The target is a response regulator from Oscillatoriales, or possibly one domain of it, with the sequence: MPETILVIEDDYGTRTCLSDFLEDQFIVITAADGARGLQLSREALPDLIICDIDMPYLNGYQVLEQLRADINTANIPFIFLSAHASQDKISLAAQMGADDYLIKPIKLTQLLAIIQSRLKKKQLILV

The starting design is a 63-residue minibinder: NEEEKKENKFYKRLYKEVRERFEEFKEKYGPALGLNEEEAERAFRPIARAIIRRRLKKFKEAQ

This is the structural model for those sequences.
Amino acid sequence: MPETILVIEDDYGTRTCLSDFLEDQFIVITAADGARGLQLSREALPDLIICDIDMPYLNGYQVLEQLRADINTANIPFIFLSAHASQDKISLAAQMGADDYLIKPIKLTQLLAIIQSRLKKKQLILV
Amino acid sequence: NEEEKKENKFYKRLYKEVRERFEEFKEKYGPALGLNEEEAERAFRPIARAIIRRRLKKFKEAQ
Repeated sequence: MPETILVIEDDYGTRTCLSDFLEDQFIVITAADGARGLQLSREALPDLIICDIDMPYLNGYQVLEQLRADINTANIPFIFLSAHASQDKISLAAQMGADDYLIKPIKLTQLLAIIQSRLKKKQLILV
Repeated sequence: NEEEKKENKFYKRLYKEVRERFEEFKEKYGPALGLNEEEAERAFRPIARAIIRRRLKKFKEAQ
């Protein structure tokens, strides 16, 4: 079975482009907001999560914080998407346990390479 | 550099186009077909796929 990727992103264009591209190699599930993203994370236990930071109500930092606090989701590789390249925000994301921080606009082939790298690392640890 | 700027412009335009085309689809067909958001997304998916695949192919060939 292919690995499952969860994409949490409120912008339809970004969410749909990422999903369509990744579906060639992965099972992709999507959420249009942070609350739905948390729900799907806990229900589906995806192999990797891609999450936008700048979402209304429950932002990406809050999503990551809650996932890292739950033993069942705490180790899922988590990649932030952000419109802003700020060293302070990148450092904060890493301190909170994010595995990568990608700057929009997302380059799809770059994203695929990062996903594959993180999933390969996960496999080696389990063996 | 110029190659990175070109790639950034392409993806920014692609994501914007897919969003805008979906909004146009909803405005044109949503009320007439009685589609909620989820139904509209599902109905638009084949169109979105065609746009995405065509734009990506043309961009790669131009490189």

All structures and outcomes described here are computed predictions, and none has been checked by experiment.

Against the target, Y15K/R53K makes for a far worse predicted binder, with no reliably modelled pose. In the starting design, Y15 on the binder's first helix rests against target G13, T14, C17, L18, P105 and I106, and hydrogen-bonds to the I106 backbone. R53, on its second helix, forms salt bridges with target D20 and D24. Lysine keeps the charge of arginine but poorly replaces an enclosed aromatic ring, so losing Y15 is plausibly the heavier cost, although the mutations are not separated.

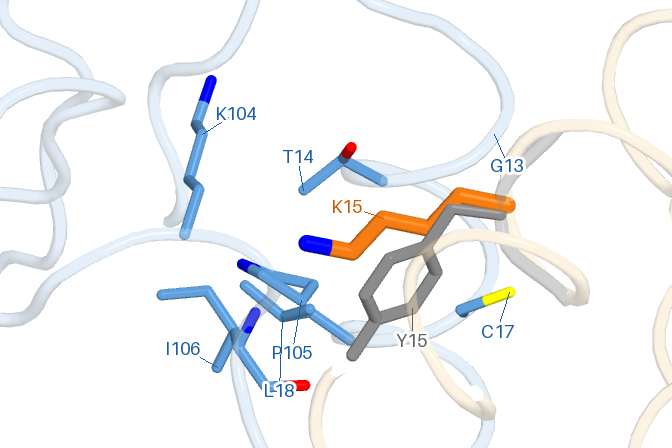
Y15K laid onto the parent's pose near target G13, C17, P105 and I106, with the old side chain gray, the new one orange and target residues blue. Only one of the repeated predictions is pictured each time, with dashes for its possible hydrogen bonds; the text counts only contacts that most of the models share.

With K5R/E7D/K12R, the binder is predicted to rank above the parent sequence. All three mutations lie in the first helix and preserve charge. Binder position 5 has no stable target contact before or after, the shorter D7 still lies against target K107, and R12 meets target P105 as lysine does. These unchanged contacts do not explain the gain. The mutant becomes the parent sequence.

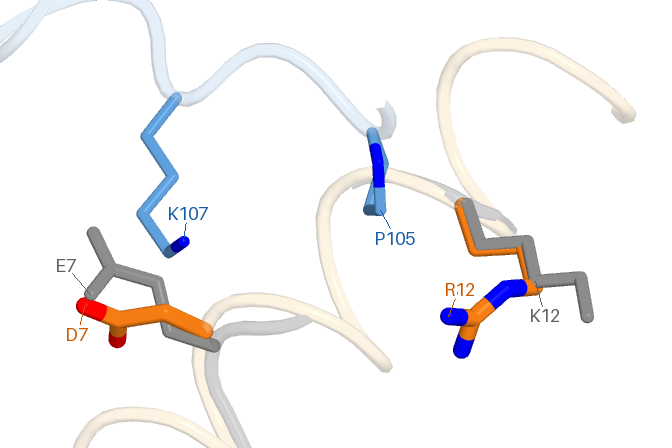
E7D and K12R beside target P105 and K107.

On this prediction, N8A/R19A would make binding stronger. On the binder's first helix, A8 stays against target P105 but gives up the hydrogen bond to K107, while A19 loses the salt bridge to target D11 and only grazes Y12 and G13. Such polar interactions may barely repay the cost of shedding water, and alanine favors a helix, but neither mutation can be credited alone. Both are carried forward.

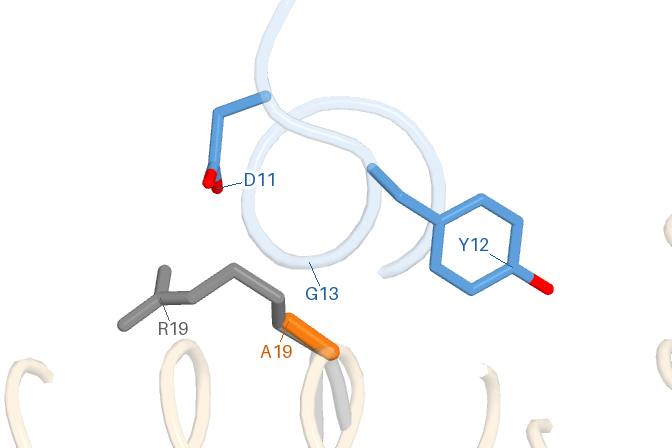
R19A beside target D11, Y12 and G13.

R45Q is predicted to be strongly affinity-reducing. R45, on the binder's second helix, forms a salt bridge with target E23, whereas the shorter, neutral glutamine finds no lasting partner. A new contact between binder V18 and target T16 does not compensate. This acidic part of the target appears to favor a long, positive side chain, and R45 is retained.

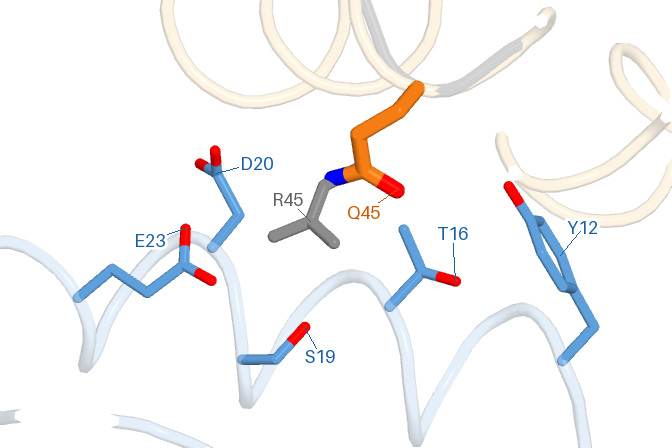
R45Q near target T16, S19, D20 and E23.

The expected effect of A48G/L56M is that binding gets much weaker, and the mutant cannot be placed with confidence. On the parent's second helix, A48 brushes target Y12 and T16, and L56 sits against target L108. Glycine may loosen the helix, and flexible methionine may fit less snugly than leucine. Either could be responsible, and neither is kept.

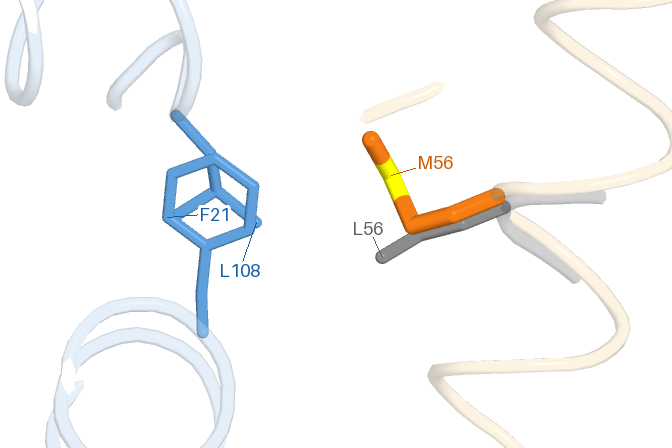
L56M beside target F21 and L108.

When K60E is tried, modelled binding to the target rises. Neither residue makes a persistent target contact from this position near the end of the binder's second helix, so contacts offer no explanation. One possibility is that glutamate eases repulsion among the lysines and arginines in this part of the binder. K60E joins the parent sequence.

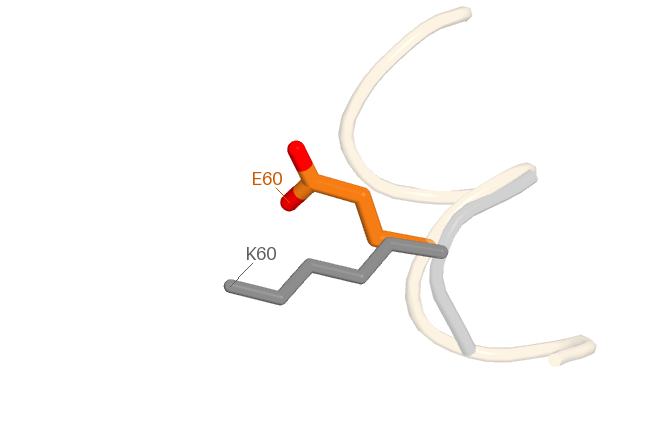
K60E, with no target residue close enough to be drawn.

L35M makes for a far worse binder in the prediction and is discarded. The position lies in the loop between the binder's helices, and neither side chain steadily touches the target. The interface does not account for the loss, though branched leucine might help hold the helices in register.

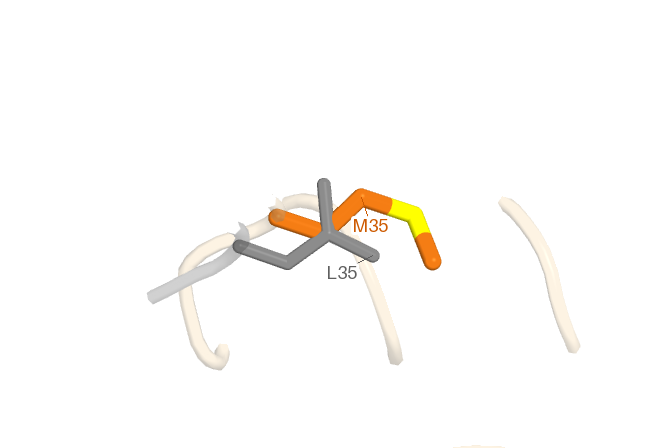
L35M, with no target residue within drawing distance.

With L33A, the binder is expected to rank alongside the parent sequence. This position, at the end of the binder's first helix, has no regular contact with the target as either leucine or alanine. Its bulk seems dispensable, but removing it brings no clear benefit, and leucine stays.

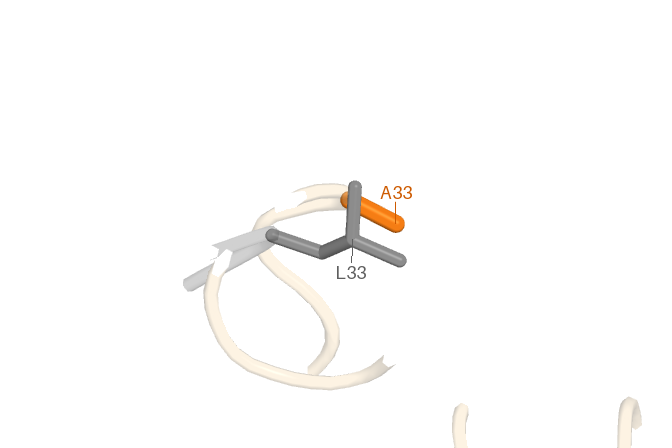
L33A, with no target residue near enough to show.

On this prediction, Y11Q would make binding far weaker, leaving no dependable pose. Y11, on the binder's first helix, lies against target K107 and L108. An aromatic ring offers a broad surface to leucine and to the hydrocarbon stem of lysine, which the smaller, polar glutamine probably cannot supply. Y11 is retained.

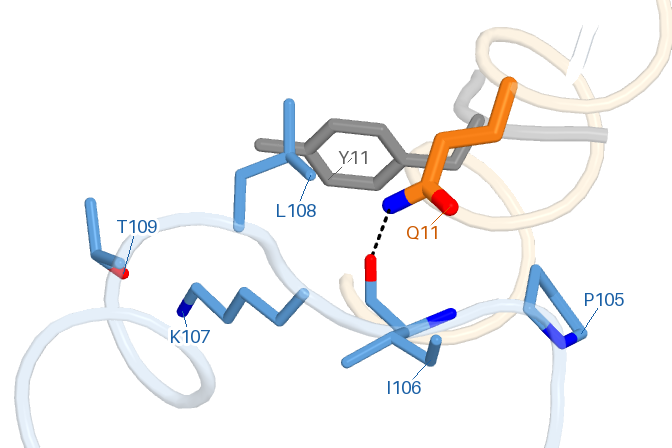
Y11Q beside the target segment from P105 to T109.

L56W is classed as strongly affinity-reducing in the model. On the binder's second helix, leucine contacts target L108, whereas tryptophan meets T109 instead. Binder Y11 gains a hydrogen bond to the target L108 backbone, but binder R53 loses its bond to the target D20 backbone. The large ring seems to shift the surrounding fit, and it is not adopted.

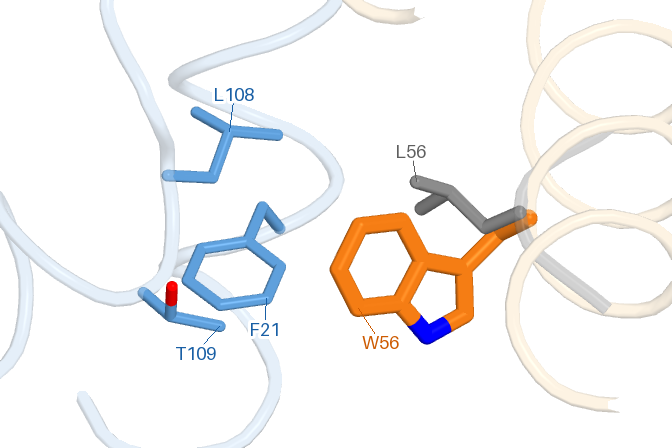
L56W near target F21, L108 and T109.

The predicted effect of Y11W is that binding gets much weaker. Tryptophan keeps the first helix's contacts with target K107 and L108 and adds I106. However, binder L56 moves from target L108 to F21, and binder R45 loses the contact it makes with target T16 in the current parent. Together with Y11Q, this suggests a site fitted to tyrosine, where a larger ring disturbs other contacts. The parent sequence stands.

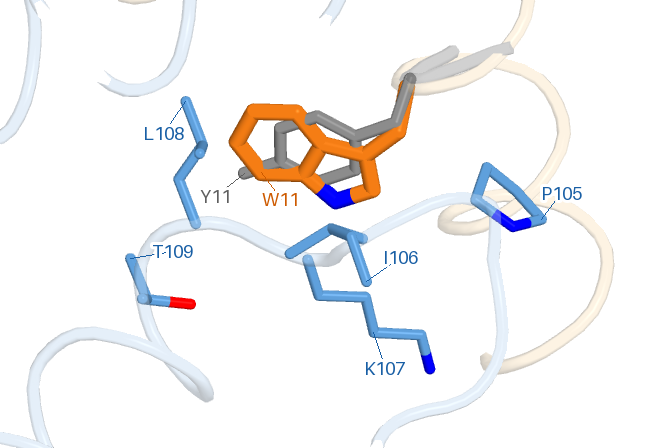
Y11W beside target I106, K107 and L108.

When A8K/Y11G/E41M is tried, modelled binding drops sharply and the pose becomes uncertain. On the binder's first helix, a long, charged lysine replaces the alanine against target P105, and glycine removes the ring that meets target K107 and L108. On the second, methionine cannot reproduce the salt bridge to target R15 made by E41, which also touches target Y12. The earlier Y11 mutants make glycine a reasonable suspect, but all three may contribute, and none is kept.

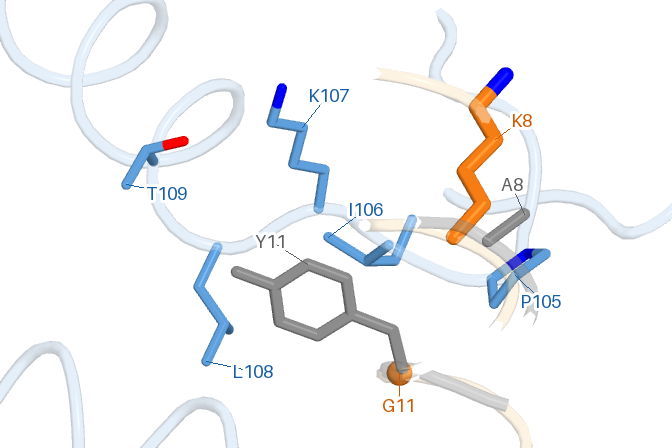
Y11G and A8K laid onto the parent's pose near target P105, K107 and L108.

Against the target, E37Q makes for an essentially unchanged predicted binder. The residue sits at the start of the binder's second helix and has no consistent target partner in either form. Its charge appears to matter little, and the parent sequence keeps glutamate.

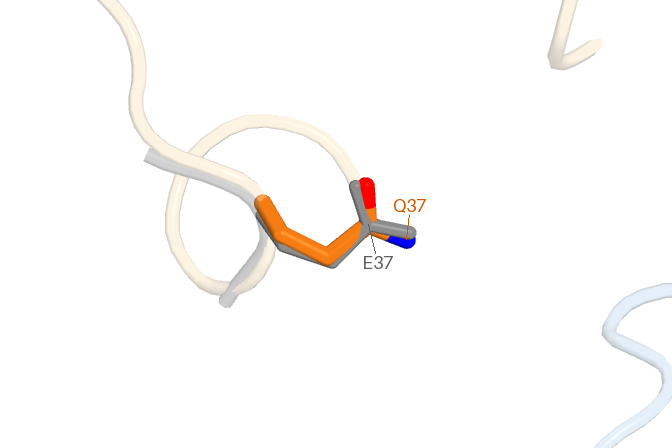
E37Q, with no target residue close enough to appear.

With R45K/R53Y, the binder is predicted to rank far below the parent sequence. On the second helix, K45 preserves the salt bridge to target E23 but lacks arginine's contact with T16 and hydrogen bond to S19. Y53 forfeits the salt bridges to target D20 and D24 and the bond to the D20 backbone, and binder I52 also leaves target T16. The loss may reflect both the missing charge at 53 and lysine's more limited hydrogen bonding at 45. Both arginines remain.

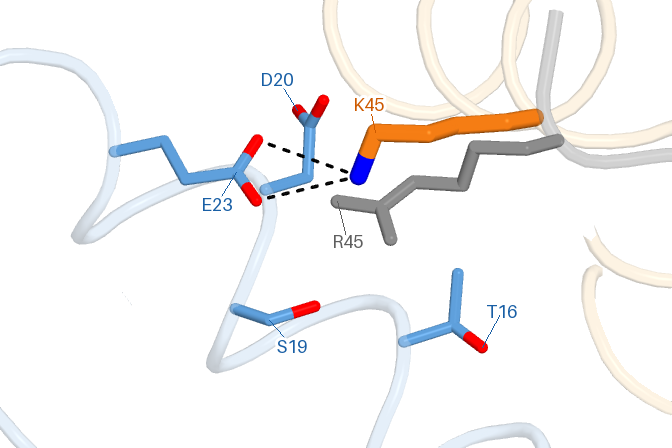
R45K near target T16, S19, D20 and E23.

On this prediction, Y15L/F22I/I52V would make binding much weaker, with no well-defined pose. Each mutation shrinks an interface side chain. On the binder's first helix, leucine lacks the hydroxyl that Y15 offers the target I106 backbone, and isoleucine replaces the F22 ring against target Y12. On the second, valine shortens the side chain that meets target T16, C17 and D20. Hydrophobicity without matching shape seems insufficient, although the separate costs are unknown. The mutant is set aside.

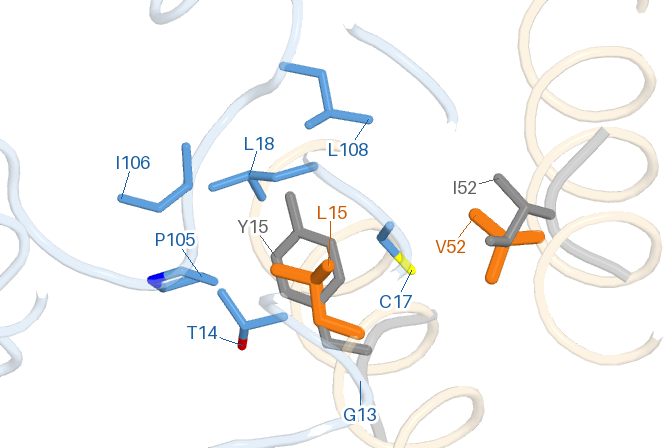
Y15L and I52V laid onto the parent's pose near target G13, C17, P105 and I106.

R45Y is computed to be strongly affinity-reducing. From the binder's second helix, tyrosine still touches target T16 and hydrogen-bonds to D20 and E23, but the E23 salt bridge and the bond to S19 are gone. Binder I52 also loses contact with target D20. As with R45Q, a neutral residue appears unable to stand in for arginine, which is kept.

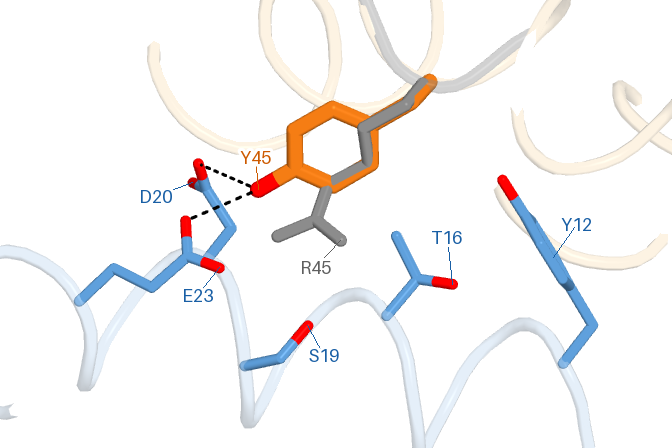
R45Y beside target T16, S19, D20 and E23.

The expected effect of R12F/R49L is that binding gets far weaker, and no trustworthy pose emerges. In the parent, R12 on the first helix rests against target P105, and R49 on the second forms a salt bridge with target D20. Phenylalanine could in principle suit proline, whereas leucine cannot pair with an acid. R49L is therefore the more plausible cause, but it is not isolated, and both are dropped.

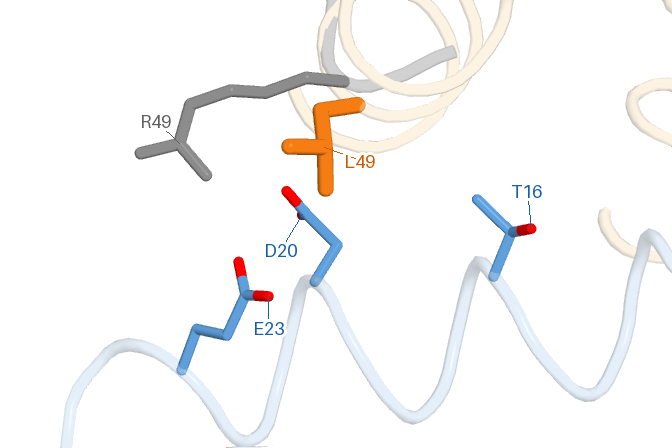
R49L laid onto the parent's pose near target T16, D20 and E23.

When F22Q/R49T is tried, modelled binding falls steeply. Q22, on the binder's first helix, still touches target Y12, but without an aromatic face. T49, on the second, contacts and hydrogen-bonds to target D20 in place of the salt bridge, while binder R45 gains a salt bridge to that acid. The same partners are thus engaged through what is probably less favorable chemistry at one or both positions. Neither mutation is carried forward.

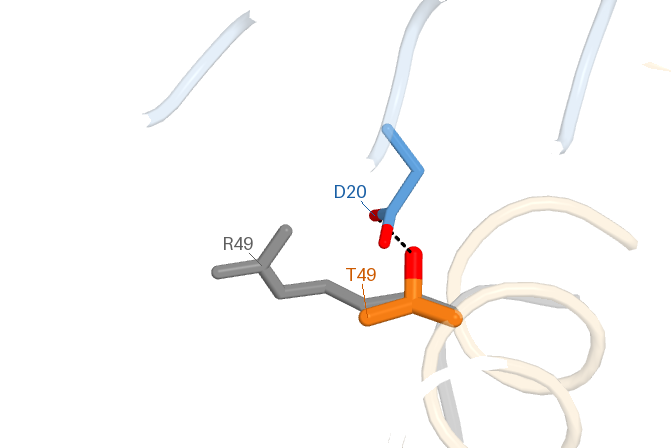
R49T beside target D20.

V18L/R49Y/I52L makes for a far worse predicted binder, whose placement on the target is unresolved. In the parent, V18 on the first helix meets target Y12, G13 and C17, while I52 on the second meets target T16, C17 and D20. Leucine is larger than valine and branches differently from isoleucine, so it may fit this close approach poorly. Tyrosine also removes the charge that binder R49 presents to target D20. These effects cannot be disentangled, and the parent sequence is unchanged.

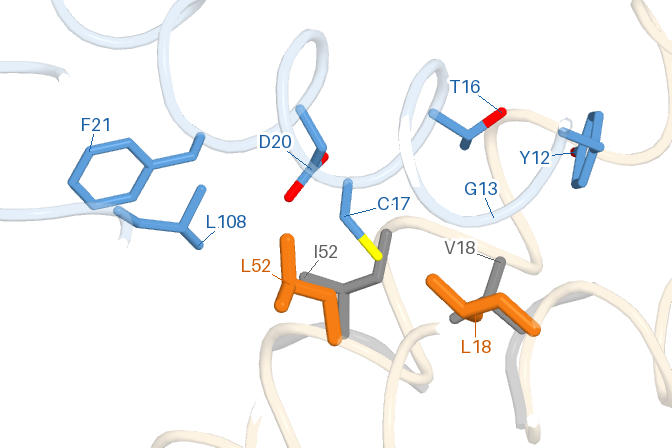
V18L and I52L laid onto the parent's pose near target Y12, G13, T16, C17 and D20.

The best design overall carries K5R/E7D/N8A/K12R/R19A/K60E, has a confidently modelled interface, and is predicted to bind far better than the starting design. Its sequence is: NEEERKDAKFYRRLYKEVAERFEEFKEKYGPALGLNEEEAERAFRPIARAIIRRRLKKFEEAQ

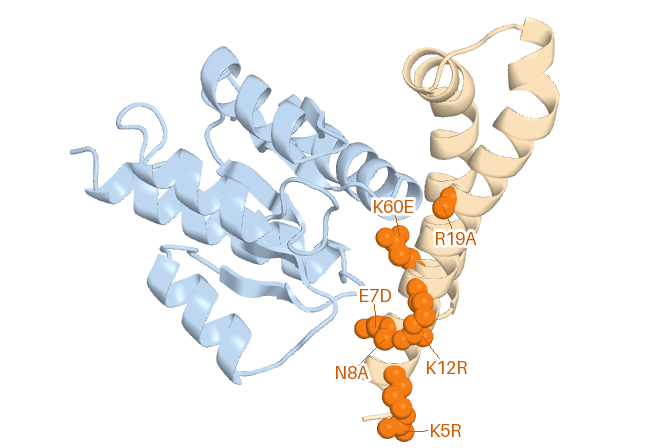
The whole final complex, with the target pale blue, the binder pale orange and the side chains that differ from the start as orange spheres.

The predictions favor a binder that combines closely fitted nonpolar surfaces with arginines facing the target's acidic helix. On the binder's first helix, Y15 fits between target C17 and the P105–I106 loop and bonds to the loop's backbone, while Y11 covers target K107 and L108. Binder F22 and F44 present aromatic rings to target Y12. Aliphatic binder residues complete the fit, with L14, V18 and I52 around target C17 and L56 against target L108. Among the charged pairs, binder R45 meets target E23, R49 meets D20, R53 meets D20 and D24, and binder E41 and D7 meet target R15 and K107, respectively. Single mutants support the preferences at binder positions 11, 45 and 56, while the others rest on combined mutations or modelled contacts alone.

The predicted gains come from the margins of this interface and beyond it: charge-preserving exchanges at binder positions 5, 7 and 12 taken together, alanines at 8 and 19 taken together, and glutamate at 60. The predictions disfavor neutralizing the arginines that face the target's acids, shrinking the binder's interface aromatics, or placing tryptophan at 11 or 56. They also favor keeping leucine at binder loop position 35, even though it makes no lasting contact with the target.